# Side-chain changes in a minibinder against a tributyrin esterase

The target was the tributyrin esterase of Hungatella hathewayi.

Target sequence: MAVVMPSVEFSFSVNMEHGEHYTDYVACELPELLGSVFPLSEKREDTFIGGLSMGGYGAYRCALEYPERYKAAVSLSGALDAAKLERTDTIQAQMMPESYRRAVFKDFTHLQGTSDDLVVLMKNQLRKGAVLPEFLMLCGTEDILYECNNAFYEQVKDLKADIEYRKYPGAHDWDFWDKHMIEMLNWLSTAK

Starting binder sequence: SDDDAISHTLRQDDDGTLRLYDADGNLVPASDVEDDVWQQVTVELSDDSNSLNFDDENARPFFALVKLDGKKYLISARLTPFSMSFVLNAL

A model of the two together, with the target as the first chain:
């Protein structure tokens, strides 16, 4: 396995107040930079995104803002429900670093119904007639974000989007994430 | 045991450009990196005192070449103790 490390703090070193800068960096700027070094396919069917915890939110957000760039997206224990995220007295809100909040959200205390709400983004793309990526959600049933994932799924399960939700015993920890990492990668690489 | 992979470093130079360097610090075109070697290469951070990702804002980007069902992918990831974000691109 070849591993090469760039600095991604560059995307957060500017005073960013909107998620557009974060998703623009991930979806647009970073592939151009990497393409100058690696012979990456530029095809949508060869491009996938994912993440865990707050990275799951970021992955889904990129996929919903740039649906034409990604074949599939996966969230592993992601913080996906805007109503639960904006509750600042929750552990999930307190786990999010201030720099991430500024880079991703307009107003972390008011997400539901805004352009920072993944459900709103998904509905808007469907109304525009976009062909969305395939989505997979995985979450542990003892995870502190389990109800967050359940609430998100209930809001999107009946939309015209390809969303699968898998639940397993486990909590919000690397034991669970390591166990399901290969499943996640295999699902992405074999997305129909 | 020892490093059973060739170590490469992807560095964002002062001009903002990403460049690939070998273990000796020489610039390497990606075309010169053999496909078979990519699966076994361990990459050190550009300031390479520590490839573990526990400090910082603790987030460390990393890249890995993986082979899934005979097809090669680049994983571009950023890890913290409690989160990960990644993009998977076929080559």
């Amino acid at each position: 396995m070849a591993v090469v490390m760039p600095s991604v703090e560059f995307s957060f070193s500017v005073n960013m107040e909107h998620g557009e800068h974060y998703t623009d960096y991930v979806a647009c700027e970073l592939p151009e930079l990497l393409g100058s070094v690696f012979p990456l396919s530029e095809k949508r069917e060869d491009t996938f995104i994912g993440g865990l915890s707050m990275g799951g939110y970021g992955a889904y957000r990129c996929a919903l803002e740039y649906p034409e760039r990604y074949k599939a997206a996966v969230s592993l224990s992601g913080a996906l429900d805007a109503a639960k995220l904006e509750r600042t007295d929750t552990i999930q809100a307190q786990m999010m670093p201030e720099s991430y909040r500024r880079a991703v959200f307009k107003d972390f205390t008011h997400l539901q119904g805004t352009s920072d709400d993944l459900v709103v983004l998904m509905k808007n793309q469907l109304r525009k007639g976009a062909v969305l990526p395939e989505f997979l959600m995985l979450c542990g049933t003892e995870d502190i974000l389990y109800e967050c994932n359940n609430a998100f799924y209930e809001q999107v399960k009946d939309l015209k989007a390809d969303i699968e939700y898998r639940k397993y015993p486990g909590a919000h920890d690397w034991d669970f994430w390591d166990k399901h990492m290969i499943e996640m990668l295999n699902w992405l690489s074999t997305a129909k | 045991s020892d490093d059973d992979a060739i170590s490469h470093t992807l560095r964002q130079d002062d001009d903002g450009t990403l460049r690939l360097y070998d273990a000796d610090g020489n610039l390497v075109p990606a075309s010169d990196v053999e496909d078979d070697v990519w699966q076994q290469v361990t990459v050190e951070l550009s300031d390479d005192s520590n490839s573990l990702n526990f400090d910082d804002e603790n987030a460390r980007p990393f890249f890995a070449l993986v082979k899934l069902d005979g097809k090669k992918y680049l994983i571009s990831a950023r890890l913290t103790p409690f989160s990960m974000s990644f993009v998977l691109n076929a080559l």

All structures, and the direction of every change in binding, were computed predictions that no measurement confirmed.

## N58D

The binder's N58 lay in a loop and had no stable contact with the target. Replacing it with aspartate was predicted to be tolerated, with no clear gain, so the starting design remained the incumbent, the best design so far. D58 found no partner either, although the binder shifted and its L20 left target V37.

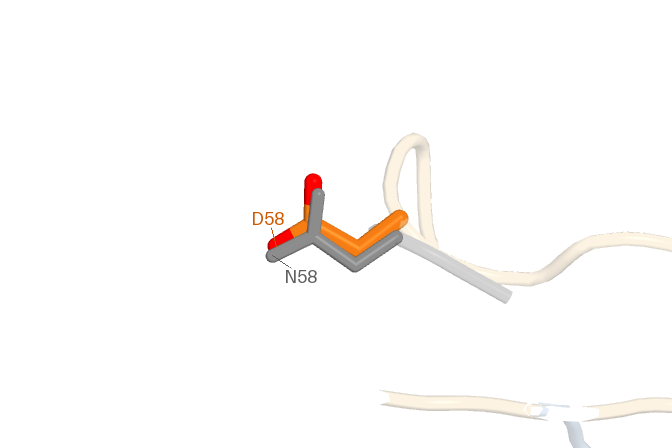
Binder change N58D, with the old side chain in gray and the new one in orange; target residues, blue in these close-ups, are too distant to appear here. Dashes in these pictures mark polar contacts in a single prediction; the description keeps to bonds found in a majority of the models.

## N53D and L79Q

Binder loop residue N53 had no lasting contact, while strand residue L79 rested against target W174. The predicted effect of changing both was positive, and this mutant became the incumbent. The pose shifted, but D53 remained free and Q79 still lay against W174, so the contacts did not explain the gain.

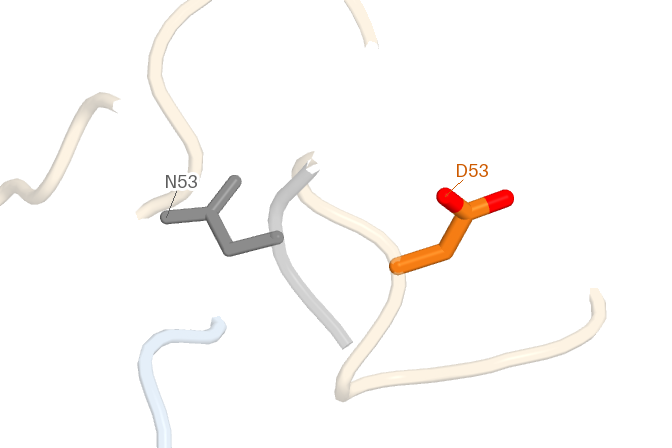
Binder change N53D, with no target residue near enough to draw.

## K67R, F82D and S85Q

In the binder, K67 had no steady partner, F82 made a backbone hydrogen bond to target S53, and S85, in the last strand, grazed target Y22, G50, G51 and G55. The mutant scored above the incumbent and replaced it. R67 stayed free, and D82 kept the backbone bond. The longer Q85 hydrogen-bonded to target Y22 and packed against Y22 and G58. That extra reach may have helped, though its effect was not isolated.

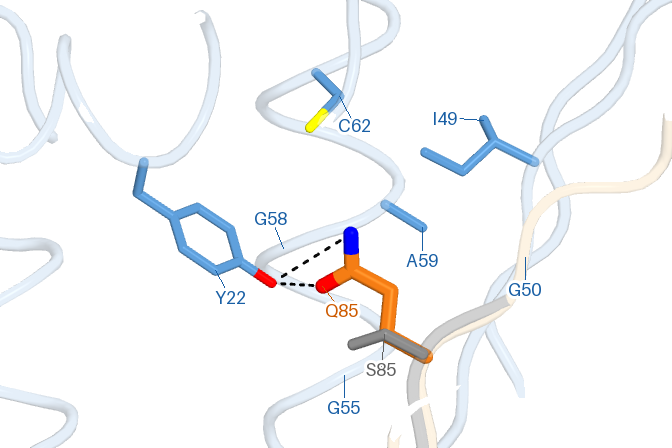
Binder change S85Q among target Y22, G50, G55 and G58.

## S51R and L91F

The binder's loop residue S51 made no consistent contact, and its terminal L91 leaned on target L40. Together the changes were computed to be unfavorable and were dropped. Yet R51 packed on target F12 and S13 and formed backbone hydrogen bonds with S13 and V14, while F91 spread over target F38, P39 and L40. The added contacts gave no explanation for the loss.

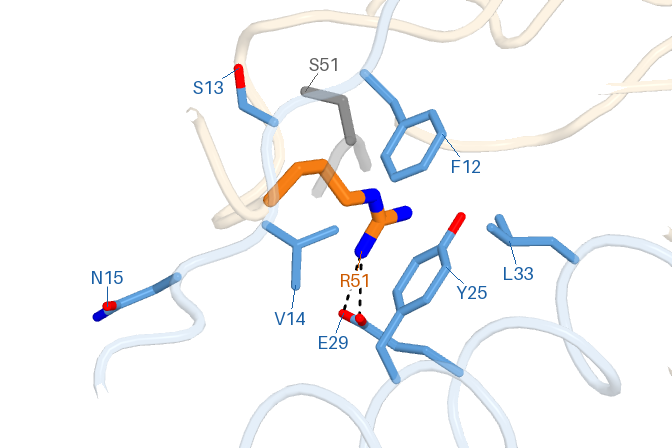
Binder change S51R near target F12, S13, V14 and N15.

## F62L and F63L

Of these neighbors in the binder's fourth strand, F62 brushed target M5 and F63 packed against target L34. The double change was predicted to be tolerated but not advantageous, and the incumbent stood. L62 settled on M5 and L63 kept L34, suggesting that these nonpolar partners needed a hydrophobic side chain more than an aromatic ring.

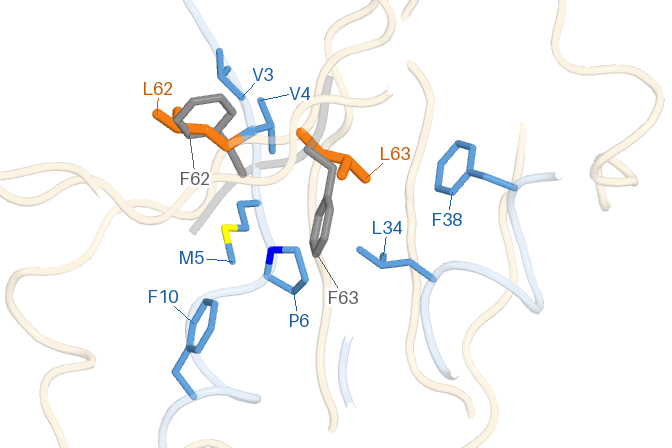
Binder changes F62L and F63L beside target M5, L34 and F38.

## N50V, N58D and N89R

Binder loop residues N50 and N58 had no regular partners, and N89, in the last strand, lay against target L40. By the model, this mutant was less likely to bind, and it was set aside. In a shifted pose, R89 kept L40 and hydrogen-bonded to the backbone of target P31 and S41, while V50 and D58 stayed free. These contacts did not account for the decline, though an unburied valine may have been a liability.

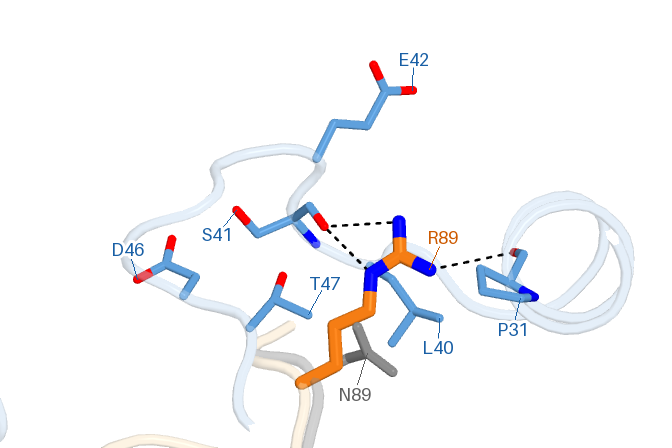
Binder change N89R near target P31, L40 and S41.

## N58D, Y73F and N89R

Here the changes at the binder's free N58 and at N89, which touched target L40, were combined with one at Y73, a strand residue lying on target F48 and S189. The combination was predicted to be advantageous and became the incumbent.

F73 retained only S189, and D58 remained free. R89 packed on target L40 and T47 and hydrogen-bonded to the S41 backbone, as suits a long side chain with a hydrogen-donating tip. As the pose shifted, binder F63 gained target F38 and binder Q85 lost target Y22, so that hydrogen bond appeared dispensable. Because N58D and N89R were also in the previous mutant, the difference lay in adding Y73F, omitting N50V, or both.

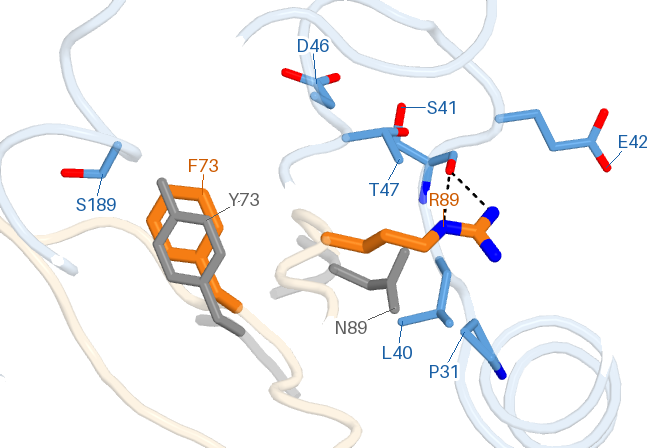
Binder changes N89R and Y73F with target L40, S41, T47 and S189.

## Q39Y

Q39, in the binder's third strand, had no persistent contact with the target. Tyrosine there was computed to be favorable, and the mutant took over as incumbent. Y39 made no stable contact itself, but binder W38 gained target P6 and binder F62 gained target V8. The benefit was probably indirect: tyrosine suits β-strands and may have steadied the surface facing the target's N-terminal loop.

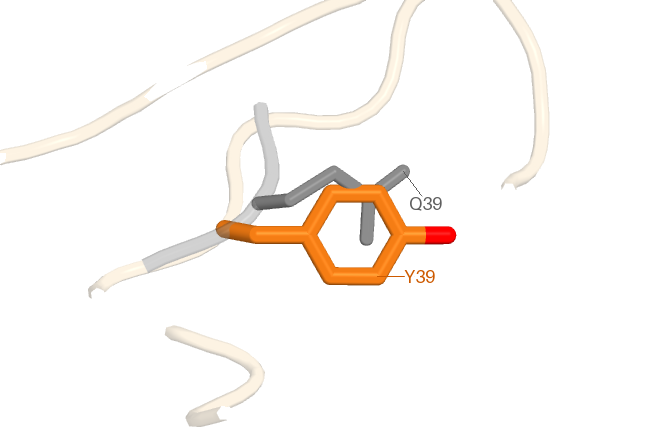
Binder change Q39Y, with no target residue within drawing range.

## L52K, F86L and A90Y

Binder L52 touched target Y25. In the last strand, F86 paired its backbone with target G50 and packed on G50, G51, M184, L185 and L188, while A90 paired with target S41 and D46 and sat against D46. The mutant scored far below the incumbent and was discarded. No reliable pose emerged, leaving the cause uncertain. A charge against Y25, an underfilled pocket at position 86 and crowding at position 90 were all plausible.

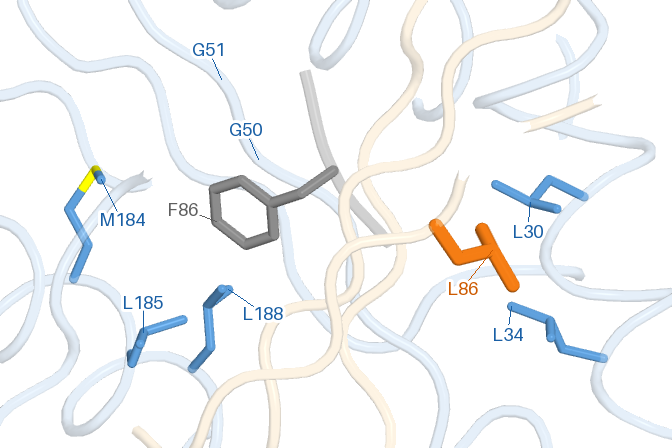
Binder change F86L, overlaid on the incumbent's pose, with target G50, G51, M184, L185 and L188.

## D53N, R67E and M84L

The binder's D53 was free, and R67 only skimmed target M1. M84 paired its backbone with target L52 and packed among M5, L52, W174 and M181. The predicted effect was strongly negative, so the incumbent stayed. N53 grazed target F12 through N15, and E67 had no partner. L84 held only target L52, and binder Q79 lost target W174. Branched leucine may have lacked methionine's flexible reach, although the charge changes could also have mattered.

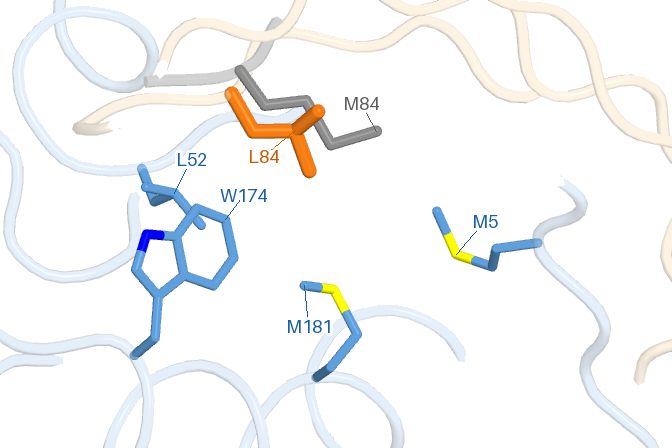
Binder change M84L among target M5, L52, W174 and M181.

## L10F and L68F

Two binder strand leucines were enlarged: L10, which touched target L33, and L68, which lay on L185 and S189 of the target's last helix. The pair was predicted to be severely damaging and was not kept. F10 moved onto target L34, V37 and F38, F68 lost S189, and binder A30, W38 and R60 each lost packing. The rings may have been too bulky for the surrounding surfaces to fit together.

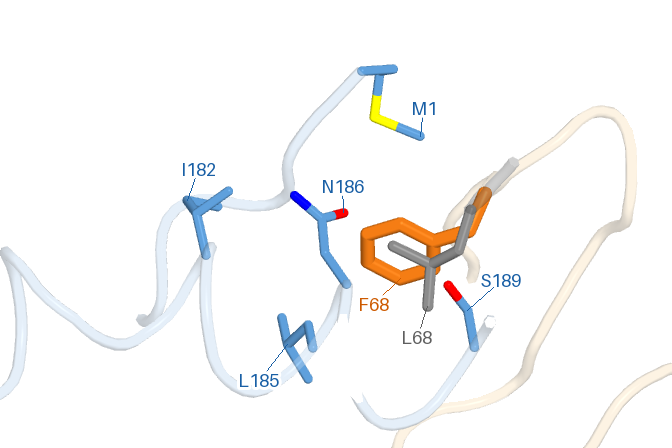
Binder change L68F beside target L185, N186 and S189.

## L68H, F73Q and A77F

Binder L68 covered target L185 and S189, F73 also touched S189, and A77, in the same strand as F73, lightly met target L30. This mutant was much less likely to bind, by the model, and was rejected. Its placement on the target was too uncertain to assign contacts. Polar replacements may have undone the nonpolar cover on the target's last helix, or F77 may have lacked room.

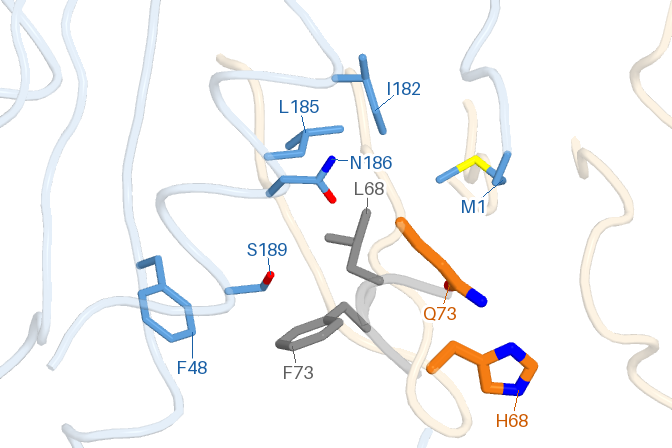
Binder changes L68H and F73Q, overlaid on the incumbent's pose, near target F48, L185 and S189.

## L20N and R89S

The binder's strand residue L20 made glancing contact with target V37, while R89 packed on target L40 and T47 and bonded to the S41 backbone. The changes were computed to be highly unfavorable, and the incumbent was retained. In a shifted pose, N20 lay on V37 and S89 kept only L40. Serine was probably too short to replace arginine, and a polar amide was probably a poor neighbor for valine. Binder Q85 regained its bond to target Y22 without rescuing the mutant.

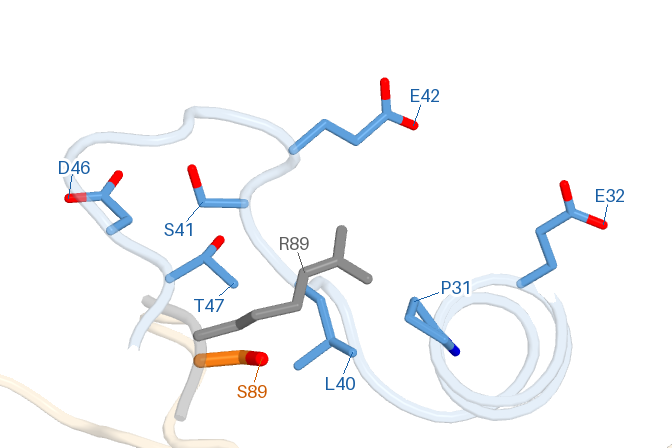
Binder change R89S near target L40, S41 and T47.

## M84V, Q85V and F86V

Three consecutive residues of the binder's last strand became valine. M84 had reached target M5, L52, W174 and M181, Q85 had touched target G58, and F86 had filled the space by target G50, G51, M184, L185 and L188. The mutant scored below the incumbent and was dropped.

The backbone bonds to target L52 and G50 survived, and V85 found target V26, I49 and G55. However, V84 lost M5 and M181, and V86 kept only G50. Valine evidently suited the strand but seemed too short to reach the helix beyond it.

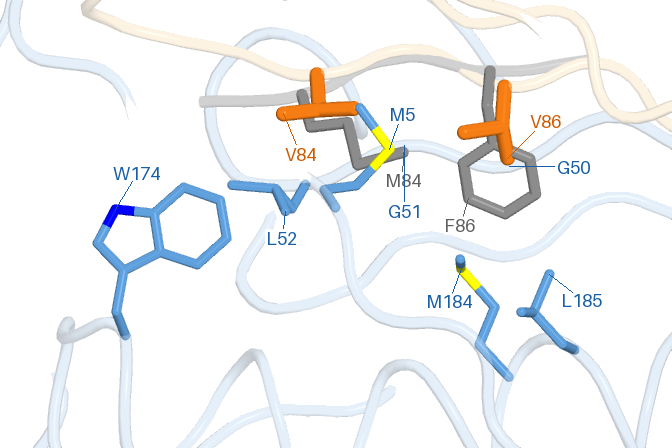
Binder changes M84V and F86V with target M5, G50, L52, W174, M184 and L185.

## L10I, L20Q and F63N

Binder L10 rested on target L33, L20 grazed target V37, and F63 packed on target L34 and F38. The predicted effect was sharply negative, and none of the changes was adopted. The pose shifted, taking I10 to target V37 and F38, Q20 onto V37, and N63 away to target V4. Since leucine had been tolerated at position 63, lost hydrophobicity there was a reasonable suspect, though not an isolated one.

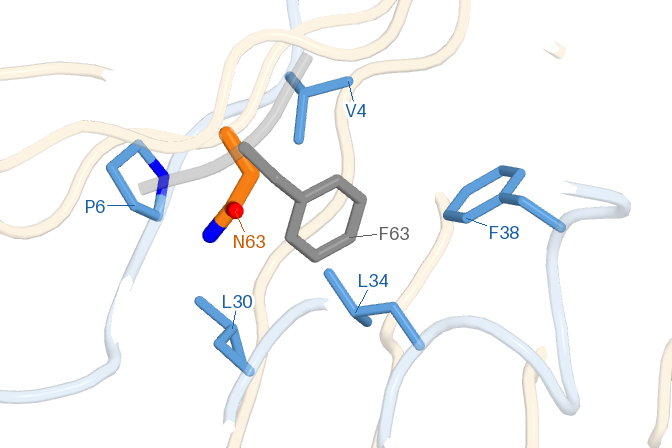
Binder change F63N with target V4, L34 and F38.

## D69H, I75Y and V87I

The binder's loop residue D69 brushed target S189 and T190. Among its strand residues, I75 touched target L185, and V87 lay on target A27, P31 and I49. The mutant was predicted to be less likely to bind, leaving the incumbent in place. H69 packed on T190, Y75 kept L185, and I87 added target V26. However, the pose shifted and binder W38 lost target V4 and M5, so extra bulk may have displaced contacts elsewhere.

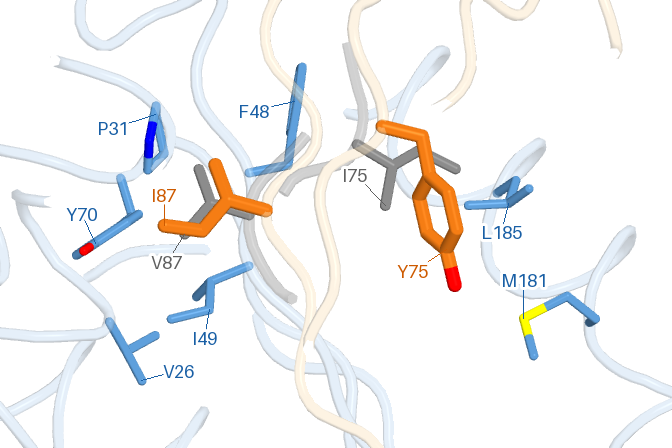
Binder changes V87I and I75Y among target V26, P31, I49 and L185.

## L68S

Binder L68, which packed on target L185 and S189, was changed alone. Serine was predicted to be very damaging and was not carried forward. The model could not place the mutant with confidence. This isolated change showed the importance of L68, whose nonpolar bulk probably covered the target's helix, supported the binder's own fold, or both.

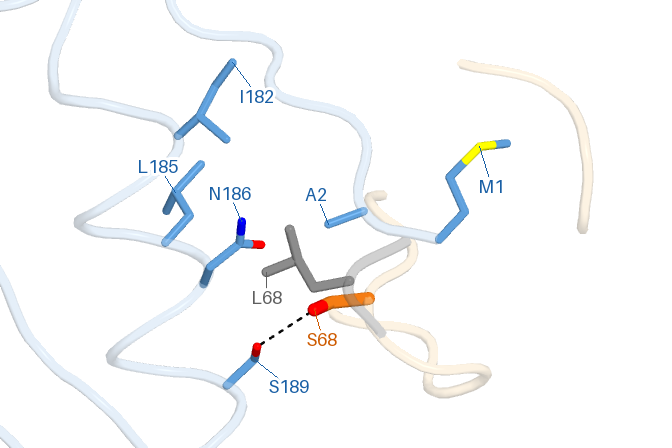
Binder change L68S beside target I182, L185 and S189.

## S83W, F86S and R89N

In the binder's last strand, S83 touched target M54, F86 paired with target G50 and reached M184, L185 and L188, and R89 engaged target L40, S41 and T47. The mutant scored far below the incumbent and was discarded. It adopted a different pose, with W83 on target M5, W174 and M181, S86 hydrogen-bonded to target D178, and N89 free. Removing the phenyl anchor while adding a large ring nearby may have disrupted the strand pairing.

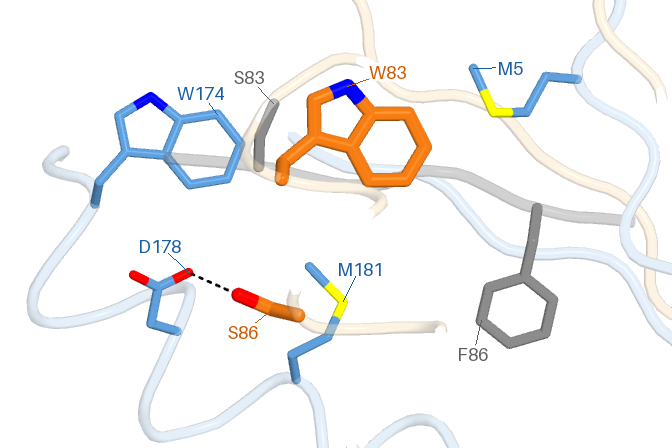
Binder changes F86S and S83W, with the old binder overlaid on the new pose, near target M5, W174, D178 and M181.

## The final design

The best design overall was the Q39Y mutant, which also carried N53D, N58D, K67R, Y73F, L79Q, F82D, S85Q and N89R. It had a confidently modelled interface and was predicted to be far more likely to bind than the starting design.

Final binder sequence: SDDDAISHTLRQDDDGTLRLYDADGNLVPASDVEDDVWYQVTVELSDDSNSLDFDDEDARPFFALVRLDGKKFLISARQTPDSMQFVLRAL

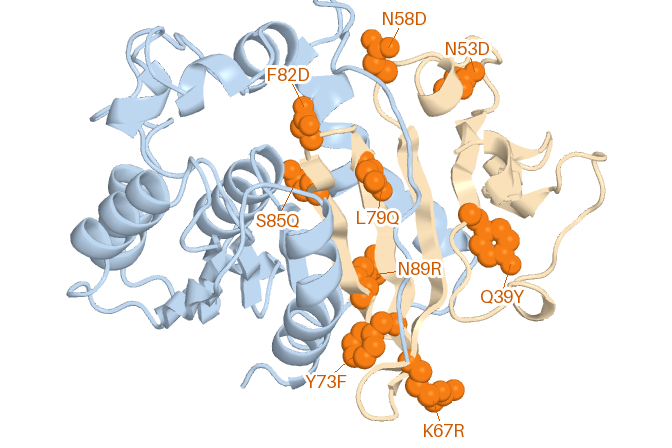
The final complex, with the target in pale blue, the binder in pale orange and side chains that differ from the start as orange spheres.

## What the target wants from a binder

The predictions favored a binder strand paired with the target's own, with M84, F86, L88 and A90 hydrogen-bonding to the backbone of target L52, G50, F48, and S41 and D46, respectively. Along that strand they favored long, flexible methionine at 84, a large aromatic at 86 and arginine at 89, although these preferences came from combined changes.

Around the strand, the preferred binder surface was largely nonpolar. L68 against target L185 and S189 had the clearest support. Position 63 accepted phenylalanine or leucine against target L34, F73 lay on target S189, and W38 met the target's N-terminal loop, apparently aided by Y39. At the edge, binder K71 kept a salt bridge to target D46.

The predictions argued against serine at 68 and, less directly, against polar residues at 20 and 63, shorter side chains at 84, 86 and 89, and extra bulk at 10, 68 and 75. Added contacts alone did not ensure a predicted gain, and the favored designs all preserved the paired strand and its hydrophobic anchors.